The target is a bacterial TerB family tellurite resistance protein.

Target sequence: MNATDELMIRFYQHLGELFYAVAKADKVVRKEEERTLKAIISEEWLDLEDTEDEFHTDAAYQIESVFDALNDSDSEAEHWFEDFKLFKESHEQLFTPKVKELIMRTANSIASSFSGTNKSELDMLLRLELLLK

Starting nanobody, numbered sequentially along the chain: EVQLVESGGGQVETGGSLRLSCQASGSTDSIFFTAWFRQRPGKEREFVATITKSGDITTYGSSVKGRFTISRDNAKSTVYLQMNSLKPEDTAVYYCYADLLFGHSWGQGTQVTVSS

In silico complex, binder last:
Amino acid sequence: MNATDELMIRFYQHLGELFYAVAKADKVVRKEEERTLKAIISEEWLDLEDTEDEFHTDAAYQIESVFDALNDSDSEAEHWFEDFKLFKESHEQLFTPKVKELIMRTANSIASSFSGTNKSELDMLLRLELLLK
Amino acid sequence: EVQLVESGGGQVETGGSLRLSCQASGSTDSIFFTAWFRQRPGKEREFVATITKSGDITTYGSSVKGRFTISRDNAKSTVYLQMNSLKPEDTAVYYCYADLLFGHSWGQGTQVTVSS
């Protein structure tokens, strides 16, 4: 796996951290949020670009793999938002307008998938919007 | 777990040069990329430079591109920041950062002071 492929794997893994932080913002990750993320990965993220992991599977599935691992560990949301923020700040070239739009659309869909967006999720979405500008 | 120790900071005149070092210890094979960030007095932290584990991809903040060079020596588990043509605006605490699969690690920082 070359350096560009490795960078794209990390990009998707950090997206998994972000979407977990959004879903975990009120301290509970709901099944509706998990299903919504998995659907959006299948419908939109798989088509973003062609990188494969070491098992020849589309690298965009790394979003789901990391989300599931963090959910299984019951990790705190804020730590993962900060980790994503540091990745974004150090790799601005990966965050094109198309990518930013897809990130915001995915995050909003997750936040609204369970009886509307609560206050903790709204705060996280506002912070994300400011980070992405 | 990864520990990062910065060194090489100090005081230098405008136009001078310094080389910062970031030595990693612990589970260093788990690092995906290493970066330098800095915090100027009264400002938010800002990105300076990053280098991938392989060393093949480097990226620089716009304020330092062309003046700073990031490099690595895998045998010493060390990442370097060569800072040339230093300006008073480069005065800051410089922090080493390591990206890990589930999280990150920060060094304690090293002060760089560029005098007029």

All structures and effects on binding described here are a model's predictions, presumably reasonable but not measured.

## Trial 1: T59N

In the binder's CDR2, T59 only grazes the target's S90 and Q93. What happens with T59N?

The change is predicted to be beneficial and enters the baseline, the best design so far. N59 hydrogen-bonds to Q93, probably because its amide reaches farther than threonine's hydroxyl.

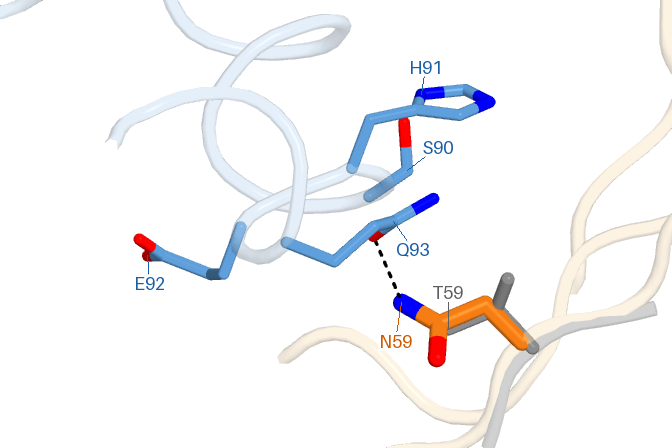
T59N near target S90, H91, E92 and Q93, with the old side chain gray, the new one orange and target residues blue. The close-ups each come from a single predicted structure, whose polar contacts are dashed; the text follows the consensus of the predictions, so the two can differ.

## Trial 2: T50S

The binder's T50, also in CDR2, rests against target S90. How does T50S, which removes a methyl group, compare?

It ranks worse, so T50 stays. S50 hydrogen-bonds to the backbone of S90, but that bond apparently brings no net benefit here.

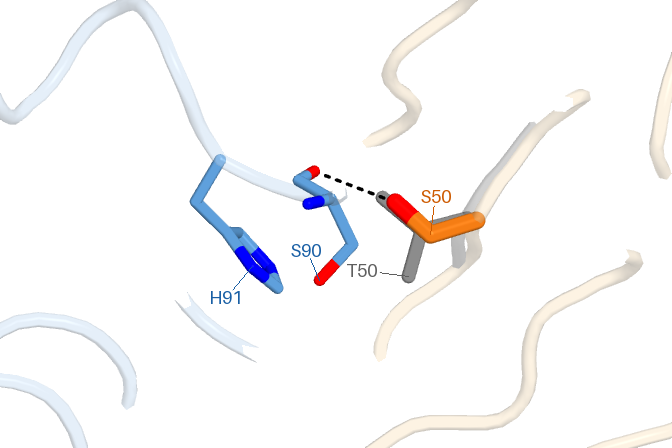
T50S beside target S90 and H91.

## Trial 3: D99L

In CDR3, the binder's D99 forms a salt bridge with target R10 and a hydrogen bond to H14, while lying near the like-charged D83. What does D99L do?

This variant ranks far worse, and the model cannot place it reliably. Leucine would remove any repulsion from D83, but it can make neither polar bond, and those likely matter more.

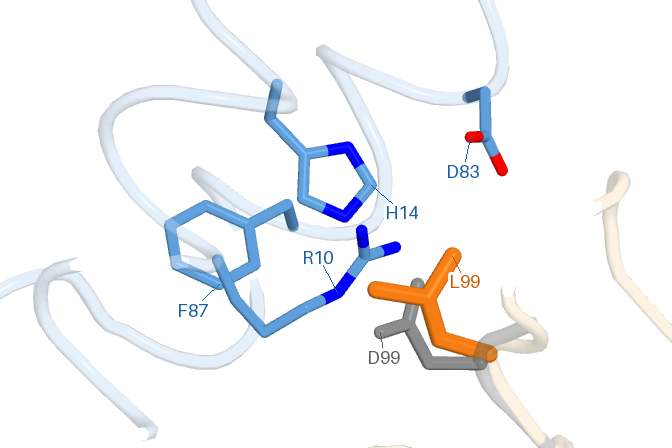
D99L overlaid on the baseline pose, with target R10, H14, D83 and F87.

## Trial 4: F32D

The binder's F32, in CDR1, lies against target R10. How does the design fare with an acid there, F32D?

The change is predicted to be strongly deleterious. D32 touches R10 and forms a salt bridge with it, but the binder's D99 loses its own bridge and L100 loses its backbone hydrogen bond to R10. The new acid seems to compete for an arginine that CDR3 already holds.

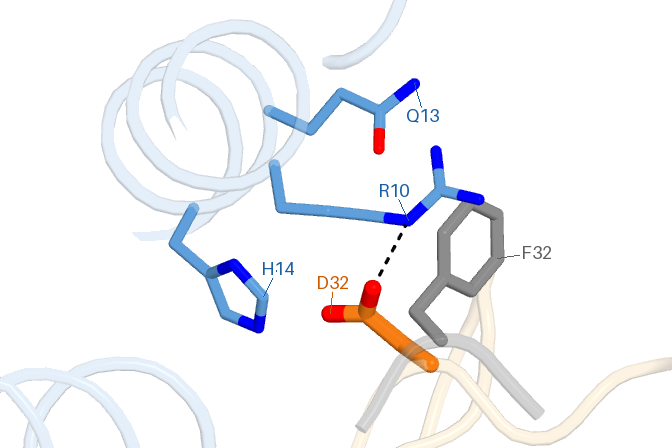
F32D with target R10, Q13 and H14.

## Trial 5: Y97V and D99Y

At the base of CDR3, the binder's Y97 leans on target L86, while D99 bonds to R10 and H14. What follows from Y97V with D99Y?

The pair ranks far worse and yields no dependable complex. Losing the aspartate could be enough, as trial 3 suggests, so the effect of valine remains unknown.

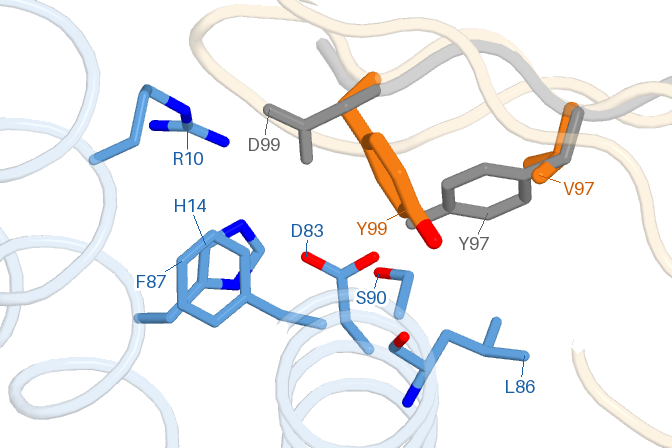
D99Y and Y97V overlaid on the baseline pose, with target R10, H14, D83, L86, F87 and S90.

## Trial 6: K53R and F102L

The binder's K53, in CDR2, has no lasting partner, while F102 in CDR3 covers target V66, A69, L70 and W80. Where do K53R and F102L take the design?

It ranks better, and both changes join the baseline. R53 forms a salt bridge with target E6, while the smaller L102 keeps only V66 and W80. The bridge is a plausible source of the gain, though this trial cannot separate the changes.

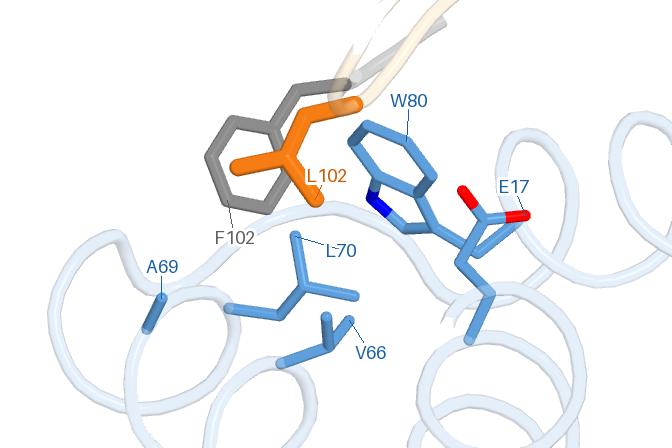
F102L among target E17, V66, A69, L70 and W80.

## Trial 7: T50S and L101I

The binder's T50 now meets target S90 and H91, and L101 in CDR3 brushes R10 and Q13. What about T50S with L101I?

Together they are predicted to be strongly deleterious. S50 again bonds to the backbone of S90, and the backbone of I101 bonds to R10. Serine was already unfavorable alone, but these contacts do not explain so large a drop.

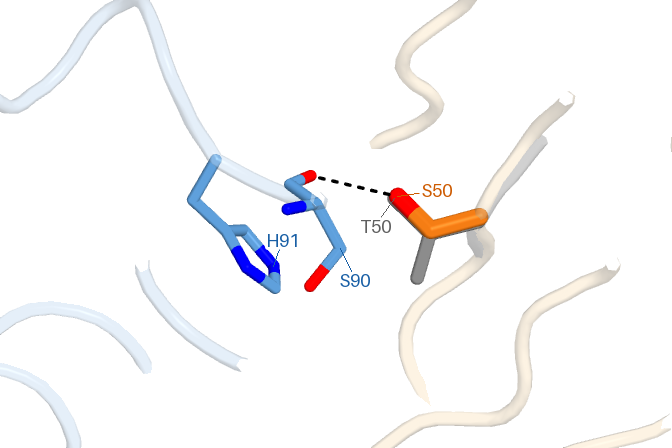
T50S next to target S90 and H91.

## Trial 8: R53D, L100F and L101F

The binder's R53 pairs with target E6, L100 bonds to R10 through its backbone, and L101 lightly touches R10 and Q13. How do R53D, L100F and L101F combine?

The combination ranks worse. F100 keeps the backbone bond and F101 settles against Q13 and V66, but D53 finds no partner. Losing the salt bridge may outweigh the added packing.

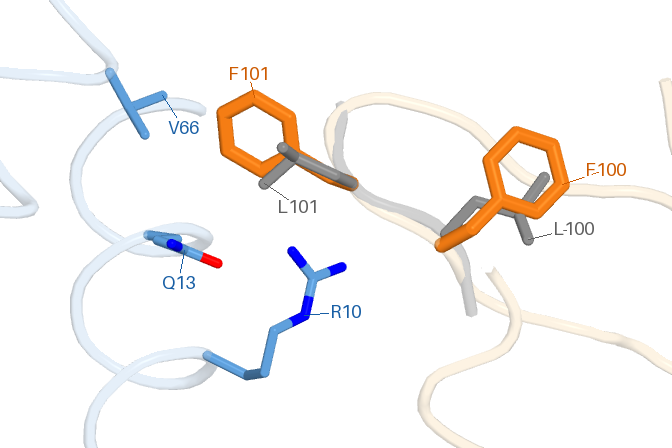
L101F and L100F with target R10, Q13 and V66.

## Trial 9: F33I, Y97W and L102F

The binder's F33, in CDR1, contacts target F87 and H91. Y97 bonds to D83 and touches L86, and L102 meets V66 and W80. What comes of F33I, Y97W and L102F?

The result ranks far worse, with an uncertain binding geometry. Earlier baselines carried F102, so suspicion falls on the lost ring at 33 or the bulkier one at 97.

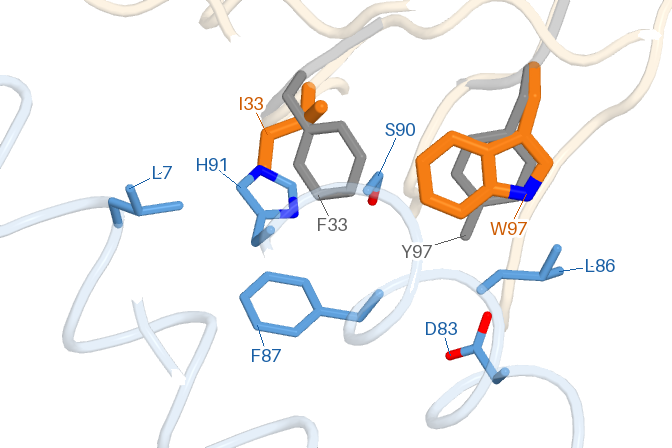
F33I and Y97W overlaid on the baseline pose, with target L7, D83, L86, F87, S90 and H91.

## Trial 10: R53K and G103R

The binder's R53 bridges to target E6, and G103 in CDR3 skims E17, W80 and D83. What is the effect of R53K with G103R?

The prediction is strongly deleterious. K53 does not hold E6, and R103 only grazes W80, pairing with neither nearby acid. Either the lost bridge or the replacement of a flexible glycine could contribute.

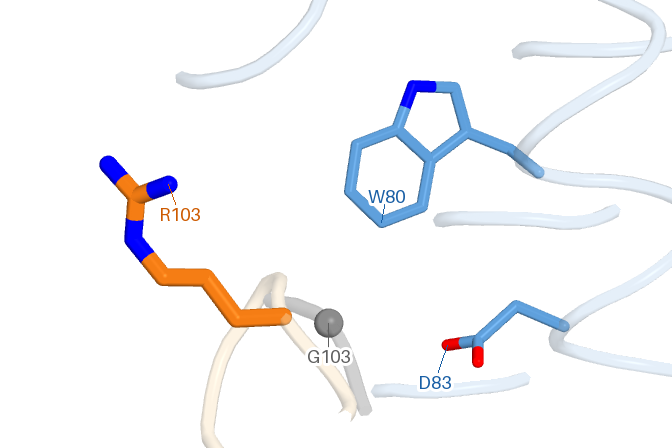
G103R near target W80 and D83.

## Trial 11: D56R, N59T and D99L

The binder's D56, in CDR2, just reaches target A3. N59 bonds to Q93, and D99 to R10 and H14. How does a design with D56R, N59T and D99L rank?

It ranks far worse and has no trustworthy placement. N59T undoes an earlier gain and D99L was very costly alone, so little can be learned about R56.

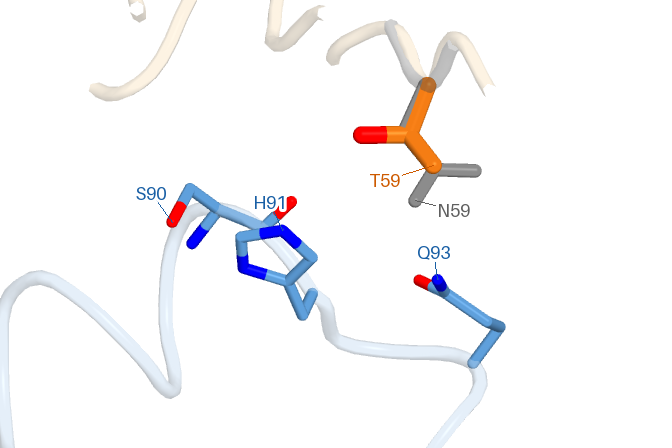
N59T overlaid on the baseline pose, with target S90, H91 and Q93.

## Trial 12: R53H

The binder's R53 makes its salt bridge with target E6. What if R53H is the only change?

Histidine is predicted to be strongly deleterious and keeps no steady contact with the target. It is shorter than arginine and mostly uncharged at neutral pH. With lysine and aspartate also missing E6, the position seems to need arginine's reach and broad, positive tip.

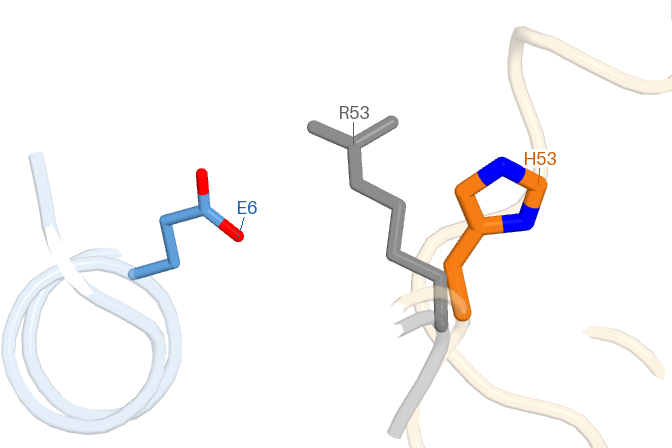
R53H and target E6.

## Trial 13: T50G, L100Y and L102F

The binder's T50 sits against target S90 and H91, the backbone of L100 bonds to R10, and L102 touches V66 and W80. What do T50G, L100Y and L102F produce?

This design ranks better and becomes the baseline. F102 regains A69 and L70, Y100 keeps the backbone bond, and G50 makes no stable contact. The binder's F33 also shifts from target F87 to S90, perhaps into room left by threonine. Fuller hydrophobic coverage may help, but no single change can be credited.

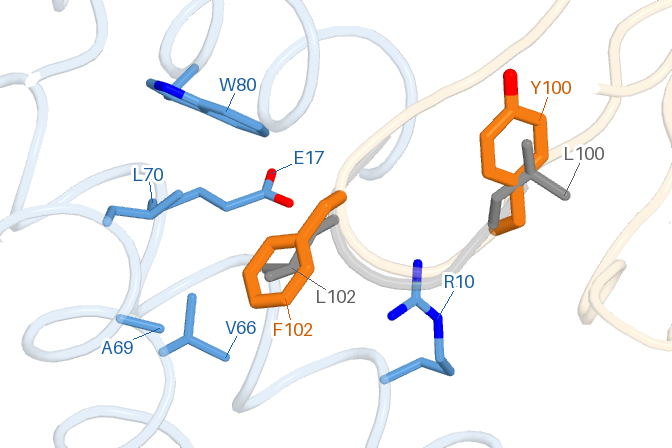
L102F and L100Y with target R10, E17, V66, A69, L70 and W80.

## Trial 14: F33Y, D56P and L101F

The binder's F33 now lies against target S90 and H91, D56 rests on A3, and L101 brushes R10 and Q13. How do F33Y, D56P and L101F fare?

They rank far worse. Y33 keeps its neighbors and adds a hydrogen bond to the backbone of S90, and F101 meets Q13. However, P56 only skims A3, and the binder's F102 loses V66. Proline may strain CDR2, or the new ring at 101 may displace F102.

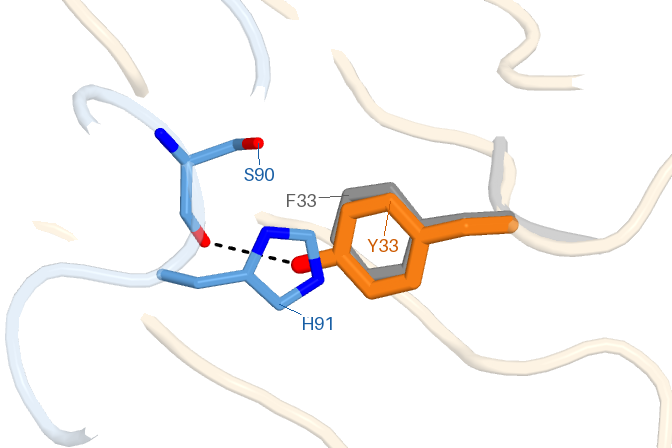
F33Y beside target S90 and H91.

## Trial 15: D56S, Y97F and F102H

The binder's D56 contacts target A3, Y97 contacts L86, and F102 spans V66, A69, L70 and W80. What happens with D56S, Y97F and F102H?

The set is predicted to be strongly deleterious, and no reliable complex emerges. A polar histidine probably suits that hydrophobic patch poorly, though the other changes may share the blame.

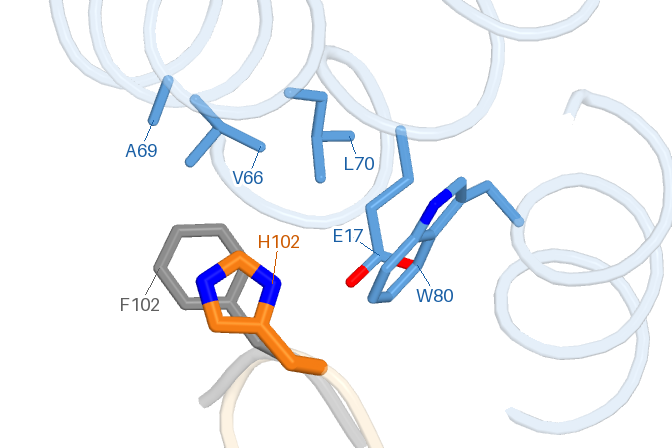
F102H overlaid on the baseline pose, with target E17, V66, A69, L70 and W80.

## Trial 16: G103A

The binder's G103 makes glancing contact with target W80 and D83. What does one added methyl group, G103A, do?

The variant ranks far worse. A103 grazes the same residues, so the contacts offer no explanation. CDR3 may need a backbone shape that glycine adopts easily, which would also fit the result with G103R.

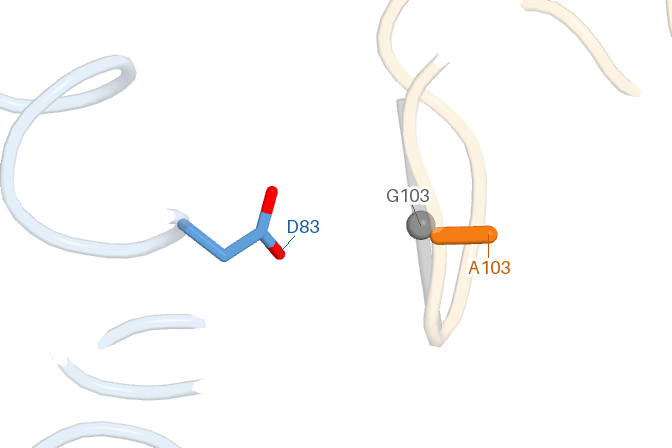
G103A near target D83.

## Trial 17: F33D and L101I

The binder's F33 nestles against target S90 and H91, while L101 lightly meets R10 and Q13. Where do F33D and L101I lead?

The pair is predicted to be strongly deleterious. D33 touches H91 and hydrogen-bonds to it but leaves S90, and I101 rests on Q13. A small acid may be a poor substitute for the ring, although L101I also appeared in an earlier large drop.

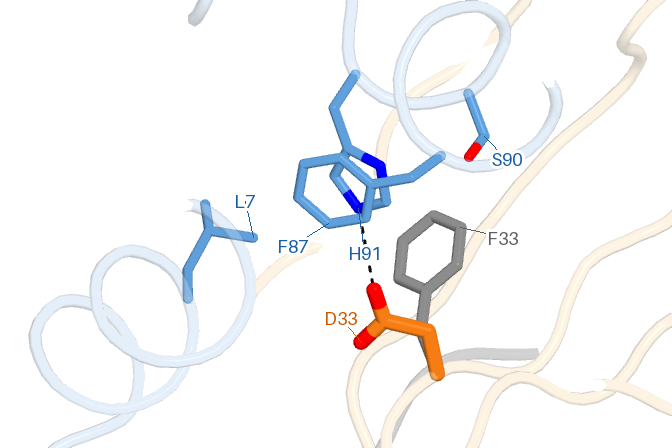
F33D with target L7, F87, S90 and H91.

## The final design

The best design comes from trial 13 and carries T50G, K53R, T59N and L100Y, with the original F102 restored. It ranks far better than the start, and its interface is predicted with confidence.

Final sequence: EVQLVESGGGQVETGGSLRLSCQASGSTDSIFFTAWFRQRPGKEREFVAGITRSGDITNYGSSVKGRFTISRDNAKSTVYLQMNSLKPEDTAVYYCYADYLFGHSWGQGTQVTVSS

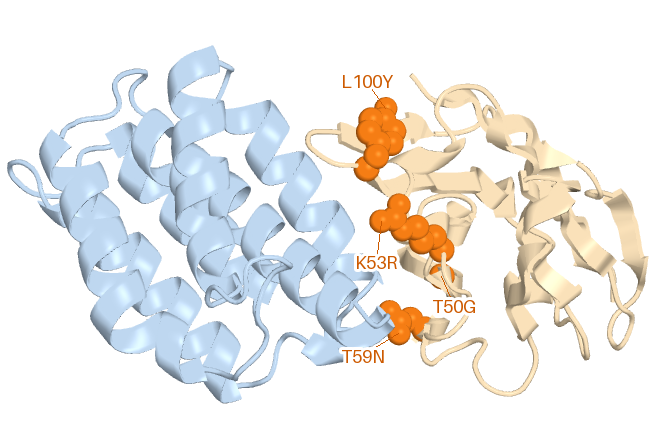
The final complex, with the target pale blue, the binder pale orange and side chains that differ from the start as orange spheres.

## What this target wants

The predictions favor a binder that grips the target's helices through a few well-placed polar bonds. Aspartate at binder position 99 holds target R10 and H14, with F32 and the backbone of residue 100 also engaging R10. Arginine at 53 pairs with target E6, and asparagine at 59 bonds to Q93 and the backbone of S90.

Around these bonds, the predictions favor hydrophobic and aromatic side chains. The binder's F102 covers target V66, A69, L70 and W80, and F33 meets S90 and H91, though neither position was changed alone. Binder F37, Y97, H104 and W106 surround target L86, with H104 also bonding to D83 and F47 lying against E89 and S90.

The clearest predicted penalties come from replacing the binder's D99, R53 or G103, placing a competing acid at 32, or using serine at 50. An extra hydrogen bond or salt bridge is no guarantee of a better rank, especially when it disturbs the contacts around target R10.